The target was a T9SS type A sorting domain-containing protein from Flavobacterium.

Target sequence: MSFDVQVAIALSPNPSNGELIKINSNLELDVIELYAVNGQLVQKIEQPTRVGEVYELKNLEKGFYLAKITTGAQSVIKKIIVQ

Starting nanobody, numbered sequentially along the chain: QVQLVESGGGLVQAGDSLRLSCAASGRTISRFDMAWFRQAPGKEREFVAAIDASRGSTYYADSVRGRFTISKDNAKNTVNLRMNSLKSEDTAIYYCAAIDVLSDYEDGSAFMKTYWGQGTQVTVSS

Here is the predicted structure of the unmutated complex.
């Protein structure tokens, strides 16, 4: 069975005010894609920069988002609430 | 295609409880992320609660955390929202959403599709 990356990637705070959301993971993340609930891609970050085990999402508007996070051949969907 | 029909709304007093139900037809909901949104008059539709397809993890807006509980019944093909300690601020049309997250190895311009119900009114009198 493949390793389940869902537990290896954690976002905080969630809900957030949108100024800064930290993605904590020891995995090398290749792409982070943010989709609004209407399916629109609102942000795409390729080869995101990390400090230690933290990647950062900044300046999100109020809304409900799906974050597709790709590492190697695997992807995981995380839910983000900005309020 | 999946069709969603909400029910269980009504007029209640502050402090009361209600249980909303969202019945799905056309397709099973076991593989959808399911969510509730609400829209008060003159305001934009806002997120209330969600339950993911794979692990059943739940997410709540801070304004409802501790008072509302989302649950999913795959056997009945329904998603429910139990609303306790209702406040006048909870007055809104409540919408059920089914979120179809498609897996795609190539650039997936059709990555996500959201299906919406027609809504059920909840009115909380002070």
């Amino acid at each position: 069975m493949s390793f389940d990356v869902q537990v290896a990637i954690a976002l905080s705070p969630n809900p957030s005010n949108g100024e800064l959301i930290k993605i904590n993971s020891n995995l090398e993340l290749d792409v982070i894609e943010l989709y609004a609930v209407n399916g629109q891609l609102v942000q795409k970050i390729e080869q995101p920069t990390r400090v230690g085990e933290v990647y950062e999402l900044k300046n999100l508007e109020k809304g409900f988002y799906l974050a597709k996070i790709t590492t190697g051949a695997q992807s995981v969907i995380k839910k983000i609430i900005v309020q | 295609q999946v069709q969603l029909v909400e029910s269980g709304g009504g007029l209640v007093q502050a402090g009361d409880s209600l249980r909303l139900s969202c019945a799905a037809s056309g397709r099973t909901i076991s593989r959808f992320d399911m969510a509730w949104f609400r829209q008060a008059p003159g305001k934009e539709r806002e997120f209330v609660a969600a339950i993911d397809a794979s692990r059943g993890s739940t997410y709540y807006a801070d304004s409802v955390r501790g008072r509302f509980t989302i649950s999913k019944d795959n056997a009945k093909n329904t998603v429910n929202l139990r609303m306790n300690s209702l406040k006048s601020e909870d007055t809104a049309i409540y919408y059920c959403a089914a979120i179809d997250v498609l897996s795609d190895y190539e650039d997936g311009s059709a990555f996500m599709k959201t299906y919406w119900g027609q809504g059920t009114q909840v009115t909380v009198s002070s």

All structures and binding outcomes here were computational predictions, not measurements.

The first mutant, Y59E + V101W + M112N, was predicted to bind more weakly than the starting baseline. Met112 in CDR3 had lain against the target's Tyr35, Val37, Gly39 and Leu66, whereas Asn112 only hydrogen-bonded to the Val37 backbone. In CDR2, Glu59 kept the target's Ile81 but lost Lys79, and Trp101 in CDR3 met Ile77 as valine had. Lost nonpolar contact was a plausible cause, though no replacement was isolated.

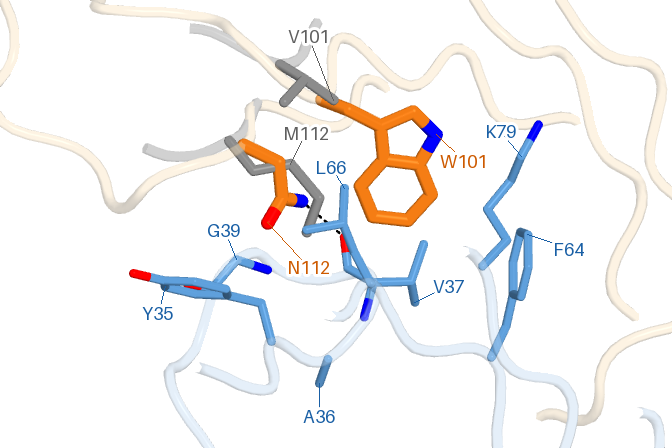
M112N and V101W near target Tyr35, Val37 and Leu66, with old side chains gray, new ones orange and target residues blue. The close-ups each come from a single predicted structure, whose polar contacts are dashed; a bond that most other predictions lack is treated as absent in the text.

A110P + F111P + M112F raised predicted binding and became the baseline. Pro110 reached the target's Tyr35 and Gly39, where alanine had made no steady contact. Pro111 retained Tyr35, Lys68 and Ile77, and Phe112 covered the same patch as methionine. Adjacent prolines may have stiffened CDR3 in a suitable shape, although the binder's Arg55 lost its salt bridge to target Asp4.

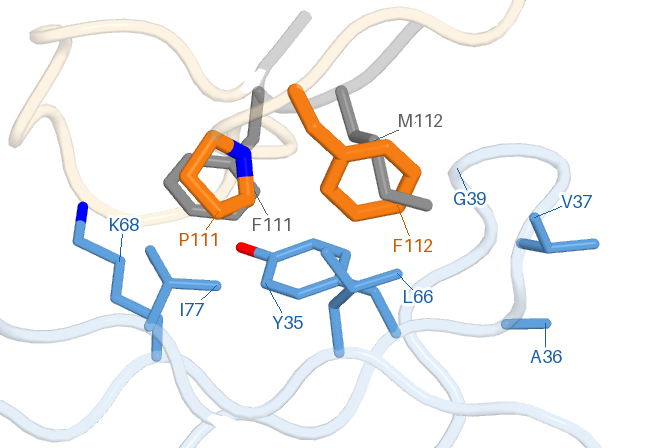
M112F and F111P beside target Tyr35, Val37, Leu66 and Ile77.

The expected effect of D107T + S109R + P111Y on affinity was severely detrimental. No reliable pose emerged, so the new contacts were unknown. Asp107 and Ser109 had only grazed the target's Lys68 and Tyr35, respectively. Removing an acid and adding arginine near that lysine might have been unfavorable, as might losing the proline.

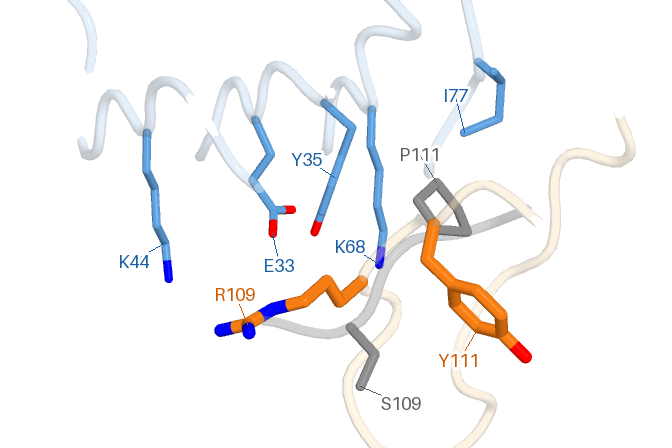
P111Y and S109R laid onto the earlier pose, near target Glu33, Tyr35 and Lys68.

Placed in the baseline, Y59V + P111L + F112H shifted predicted binding sharply downward. This mutant also could not be placed with confidence. It had shortened the side chain meeting target Ile81, freed the backbone at 111 and put a more polar ring against Val37 and Leu66, any of which could have contributed.

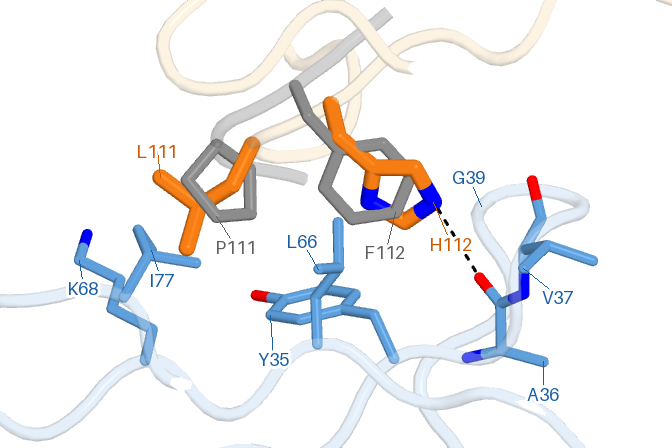
F112H and P111L with target Tyr35, Val37, Leu66 and Ile77.

F112M alone yielded a looser predicted binder. Methionine still met the target's Tyr35, Val37 and Leu66 but no longer Gly39, and the binder's Ile99 lost touch with Val37. This reversion isolated the value of phenylalanine, whose broad, rigid ring probably covered the patch better.

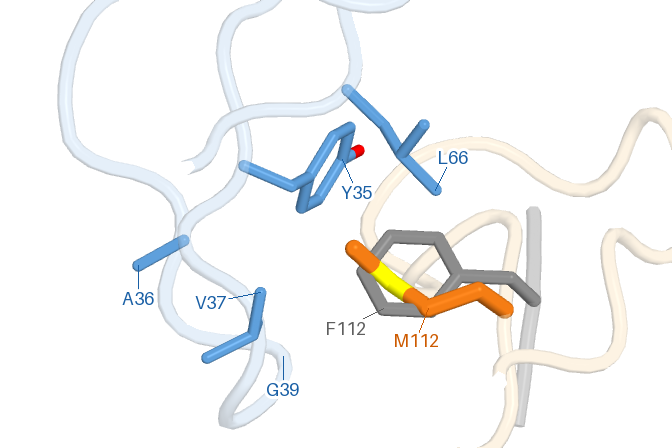
F112M against target Tyr35, Val37, Gly39 and Leu66.

Modelled binding of the Y105I mutant was on par with the baseline. Tyr105 in CDR3 had only brushed the target's Lys68 and Ser75, while Ile105 hydrogen-bonded to Lys68 through its backbone. The Arg55 salt bridge returned, but the binder's Tyr60 and Ile99 lost contacts with target Gln83 and Val37, perhaps cancelling the gains. The replacement was not kept.

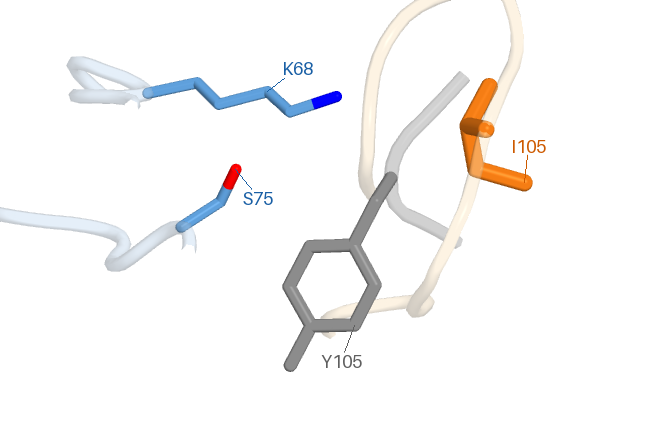
Y105I near target Lys68 and Ser75.

R55M + Y105S + F112M lowered predicted binding. Ser105 engaged the target's Lys68 through backbone and side-chain hydrogen bonds, but Met112 again missed Gly39. In CDR2, Met55 gave up arginine's faint contact with target Val7. Since F112M had been unfavorable alone, it may have accounted for the decline.

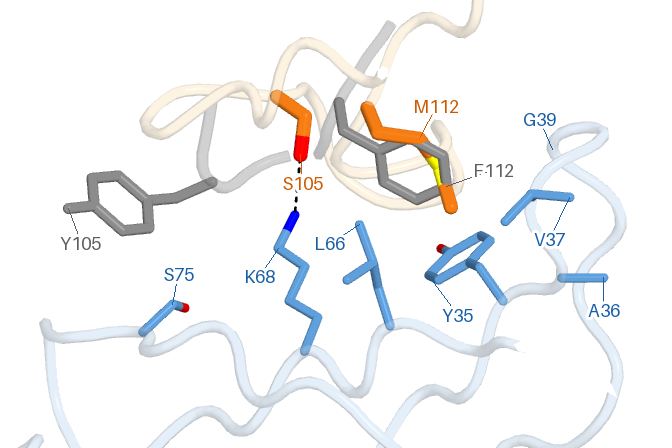
F112M and Y105S with target Tyr35, Gly39, Leu66 and Lys68.

For Y59H + Y105V + F112Y, the computed effect on affinity was detrimental. Tyr112 kept phenylalanine's contacts and added hydrogen bonds to the target backbone at Ala36 and Gly39. His59 still met Ile81, and Val105 merely skimmed Lys68. These contacts did not explain the decline, though the binder's Tyr60 and Ile99 again let go of Gln83 and Val37.

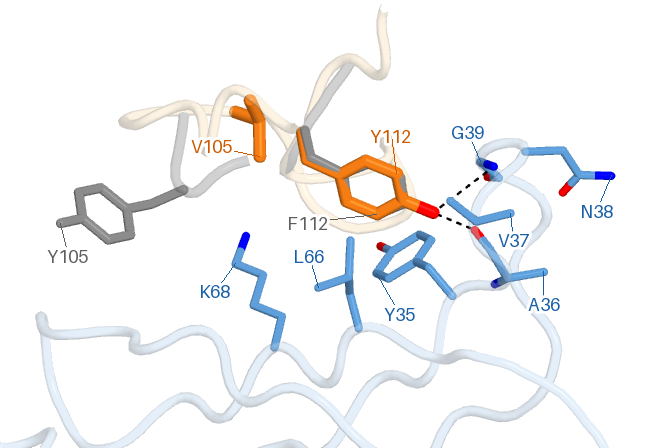
F112Y and Y105V beside target Ala36, Gly39 and Lys68.

Y105L + S109T + F112V shifted predicted binding unfavorably. Val112 held the target's Val37 and Leu66 but lost Tyr35 and Gly39, suggesting that it was too short to span the patch. Leu105 made a backbone hydrogen bond to Lys68, and Thr109 remained marginal to the interface.

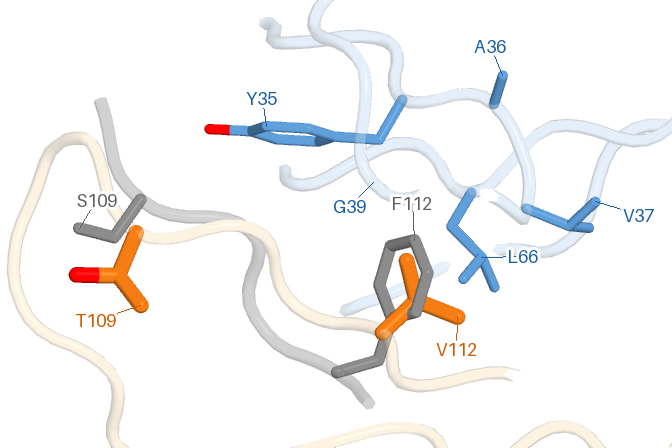
F112V and S109T near target Tyr35, Val37 and Leu66.

Y105H yielded a tighter predicted binder and was carried forward as the baseline. Where tyrosine had hardly reached the target's Lys68, histidine both rested against it and hydrogen-bonded to it. A compact ring that can accept a hydrogen bond when neutral seemed well suited to lysine. The binder's Arg55 and Tyr59 also regained target Asp4 and Lys79, while contacts from Asp33, Tyr60 and Ile99 lapsed.

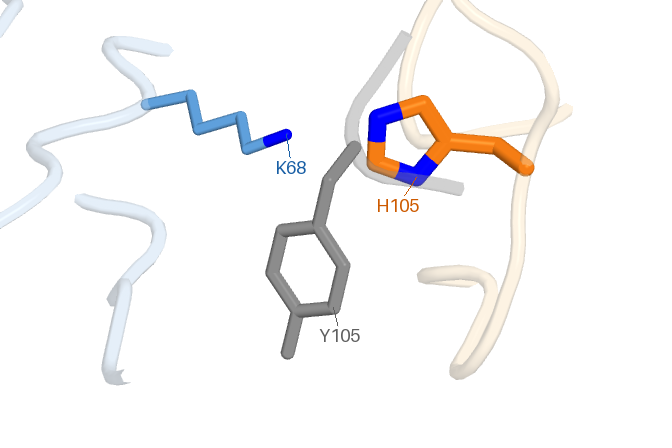
Y105H beside target Lys68, with the old binder laid onto the new pose.

The D33Y + P110V + F112K mutant was predicted to bind far more weakly than the baseline, and it had no dependable pose. The replacements removed the CDR1 acid paired with target Lys79, took the proline from beside Tyr35 and put a charge at the largely nonpolar Val37 and Leu66 patch. Their costs could not be separated.

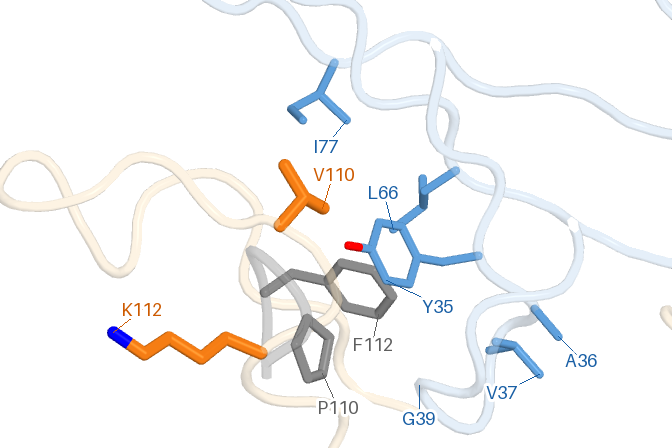
F112K and P110V with target Tyr35, Val37 and Leu66.

P111D greatly lowered predicted binding. Proline had nestled against the target's Tyr35, Lys68 and Ile77, whereas aspartate only grazed Ile77 and formed no salt bridge with the lysine. His105 also lost its hydrogen bond to Lys68. The site apparently preferred a nonpolar surface, and proline may also have held the loop in place.

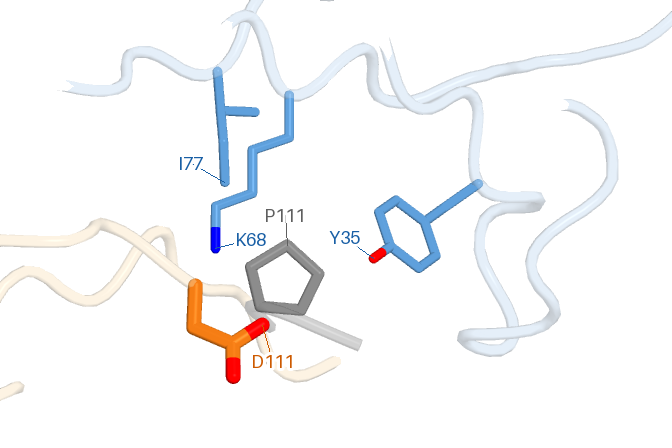
P111D near target Tyr35, Lys68 and Ile77.

No effect on affinity was expected from L102Y, which was not retained. Although it sat in CDR3, neither leucine nor tyrosine made lasting contact with the target, consistent with a position outside the interface.

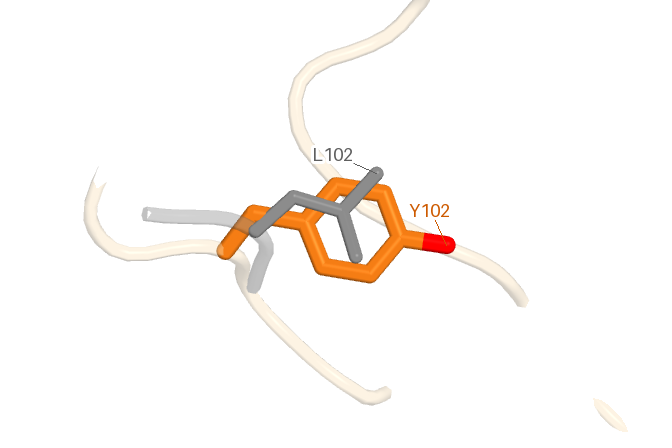
L102Y, with no target residue close enough to draw.

R55Y + S109E + P110G moved predicted binding downward. Tyr55 reduced the salt bridge with target Asp4 to a hydrogen bond, Glu109 made no steady contact, and Gly110 lost proline's hold on Tyr35 and Gly39. His105 also stopped resting against Lys68. Both the lost charge pair and a more flexible loop were plausible causes.

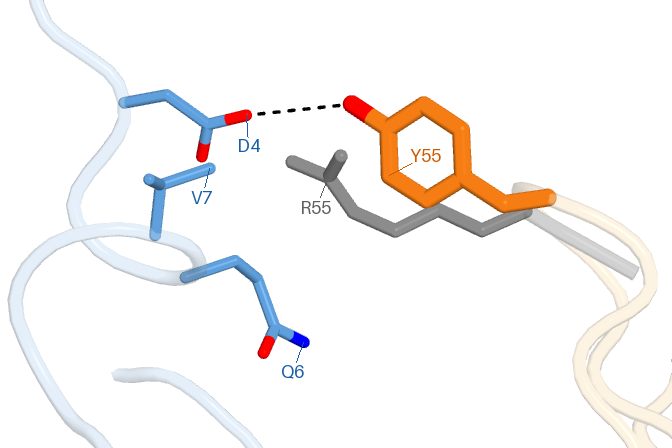
R55Y near target Asp4, Gln6 and Val7.

P110L gave a looser binder in the prediction. Leucine touched the same target residues, Tyr35 and Gly39, while at target Phe64 the binder's Ala50 lost contact and Ile99 gained it. The contacts offered little explanation, which suggested that proline's backbone constraint mattered beyond its nonpolar surface.

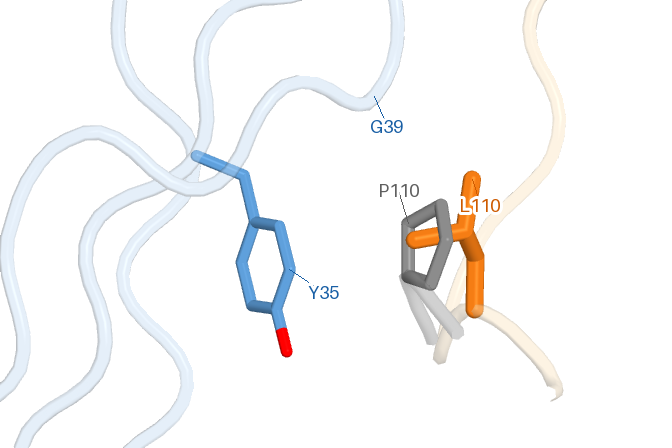
P110L against target Tyr35 and Gly39.

Computed binding of the I29L mutant matched the baseline, which was left unchanged. This CDR1 position had no steady target contact with either side chain. The binder's Ile99 regained target Phe64 without evident benefit.

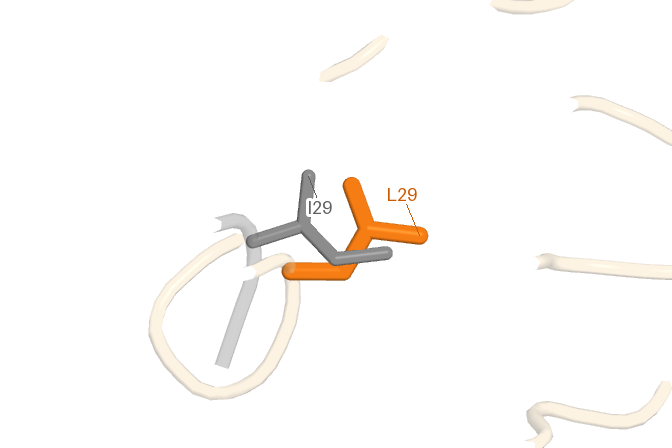
I29L, with no target residue within drawing range.

T114E lowered predicted binding steeply. Thr114 in CDR3 had hydrogen-bonded to the backbone of target Val37, whereas glutamate lost that bond and leaned against Asn38. The binder's Tyr59 also lost target Lys79. A short hydroxyl side chain probably fitted this backbone site in a way that a longer, charged one could not.

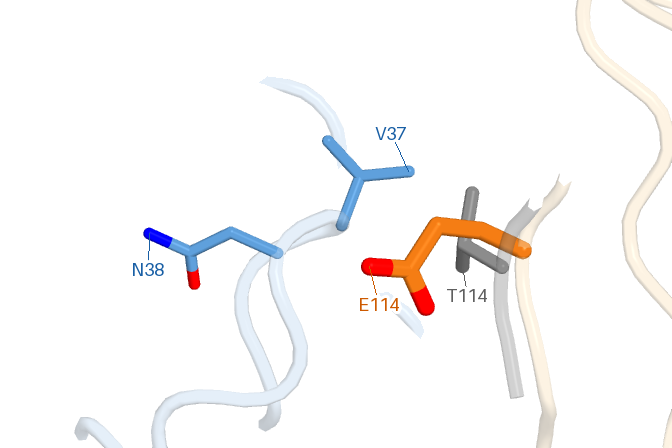
T114E beside target Val37 and Asn38.

The best design overall carried Y105H + A110P + F111P + M112F. It was predicted to bind far better than the starting nanobody, with moderate confidence in the modelled interface.

Final sequence: QVQLVESGGGLVQAGDSLRLSCAASGRTISRFDMAWFRQAPGKEREFVAAIDASRGSTYYADSVRGRFTISKDNAKNTVNLRMNSLKSEDTAIYYCAAIDVLSDHEDGSPPFKTYWGQGTQVTVSS

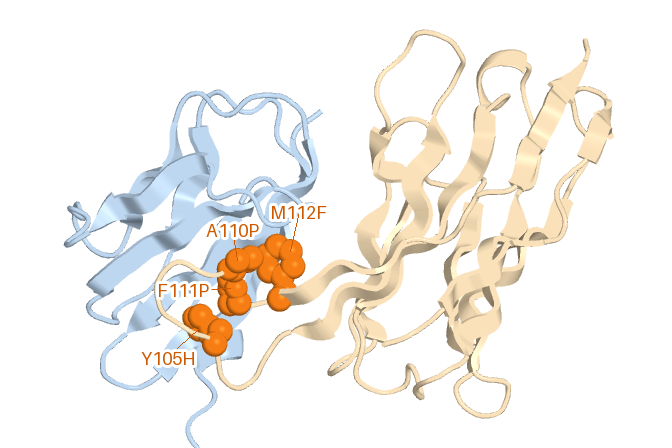
The final complex, with the target pale blue, the binder pale orange and side chains differing from the start as orange spheres.

The predictions favored a CDR3 that covered the target's largely nonpolar strand surface and neighboring loop. Phenylalanine at binder position 112 spanned Tyr35, Val37, Gly39 and Leu66, and prolines at 110 and 111 lay against Tyr35, with the latter also reaching Lys68 and Ile77. Beside these, the predictions favored a small polar ring at 105 for target Lys68 and threonine at 114 for the Val37 backbone.

Other contacts in the final model were never tested singly. The binder's Phe37, Phe47, Ala50, Tyr59, Val101 and Trp116 supplied nonpolar surface for target Val37, Phe64, Ile77 and Ile81. Its Asp33 and Asp52 paired with target Lys79, Arg55 paired with Asp4, and Asp62 hydrogen-bonded to Gln83.

The predictions argued most strongly against acids at binder positions 111 and 114, and also against leucine at 110 or methionine at 112. Smaller, polar or charged residues at 112 fared poorly too, though only in combination with other replacements. The replacements at 29 and 102, away from the target, offered no predicted gain.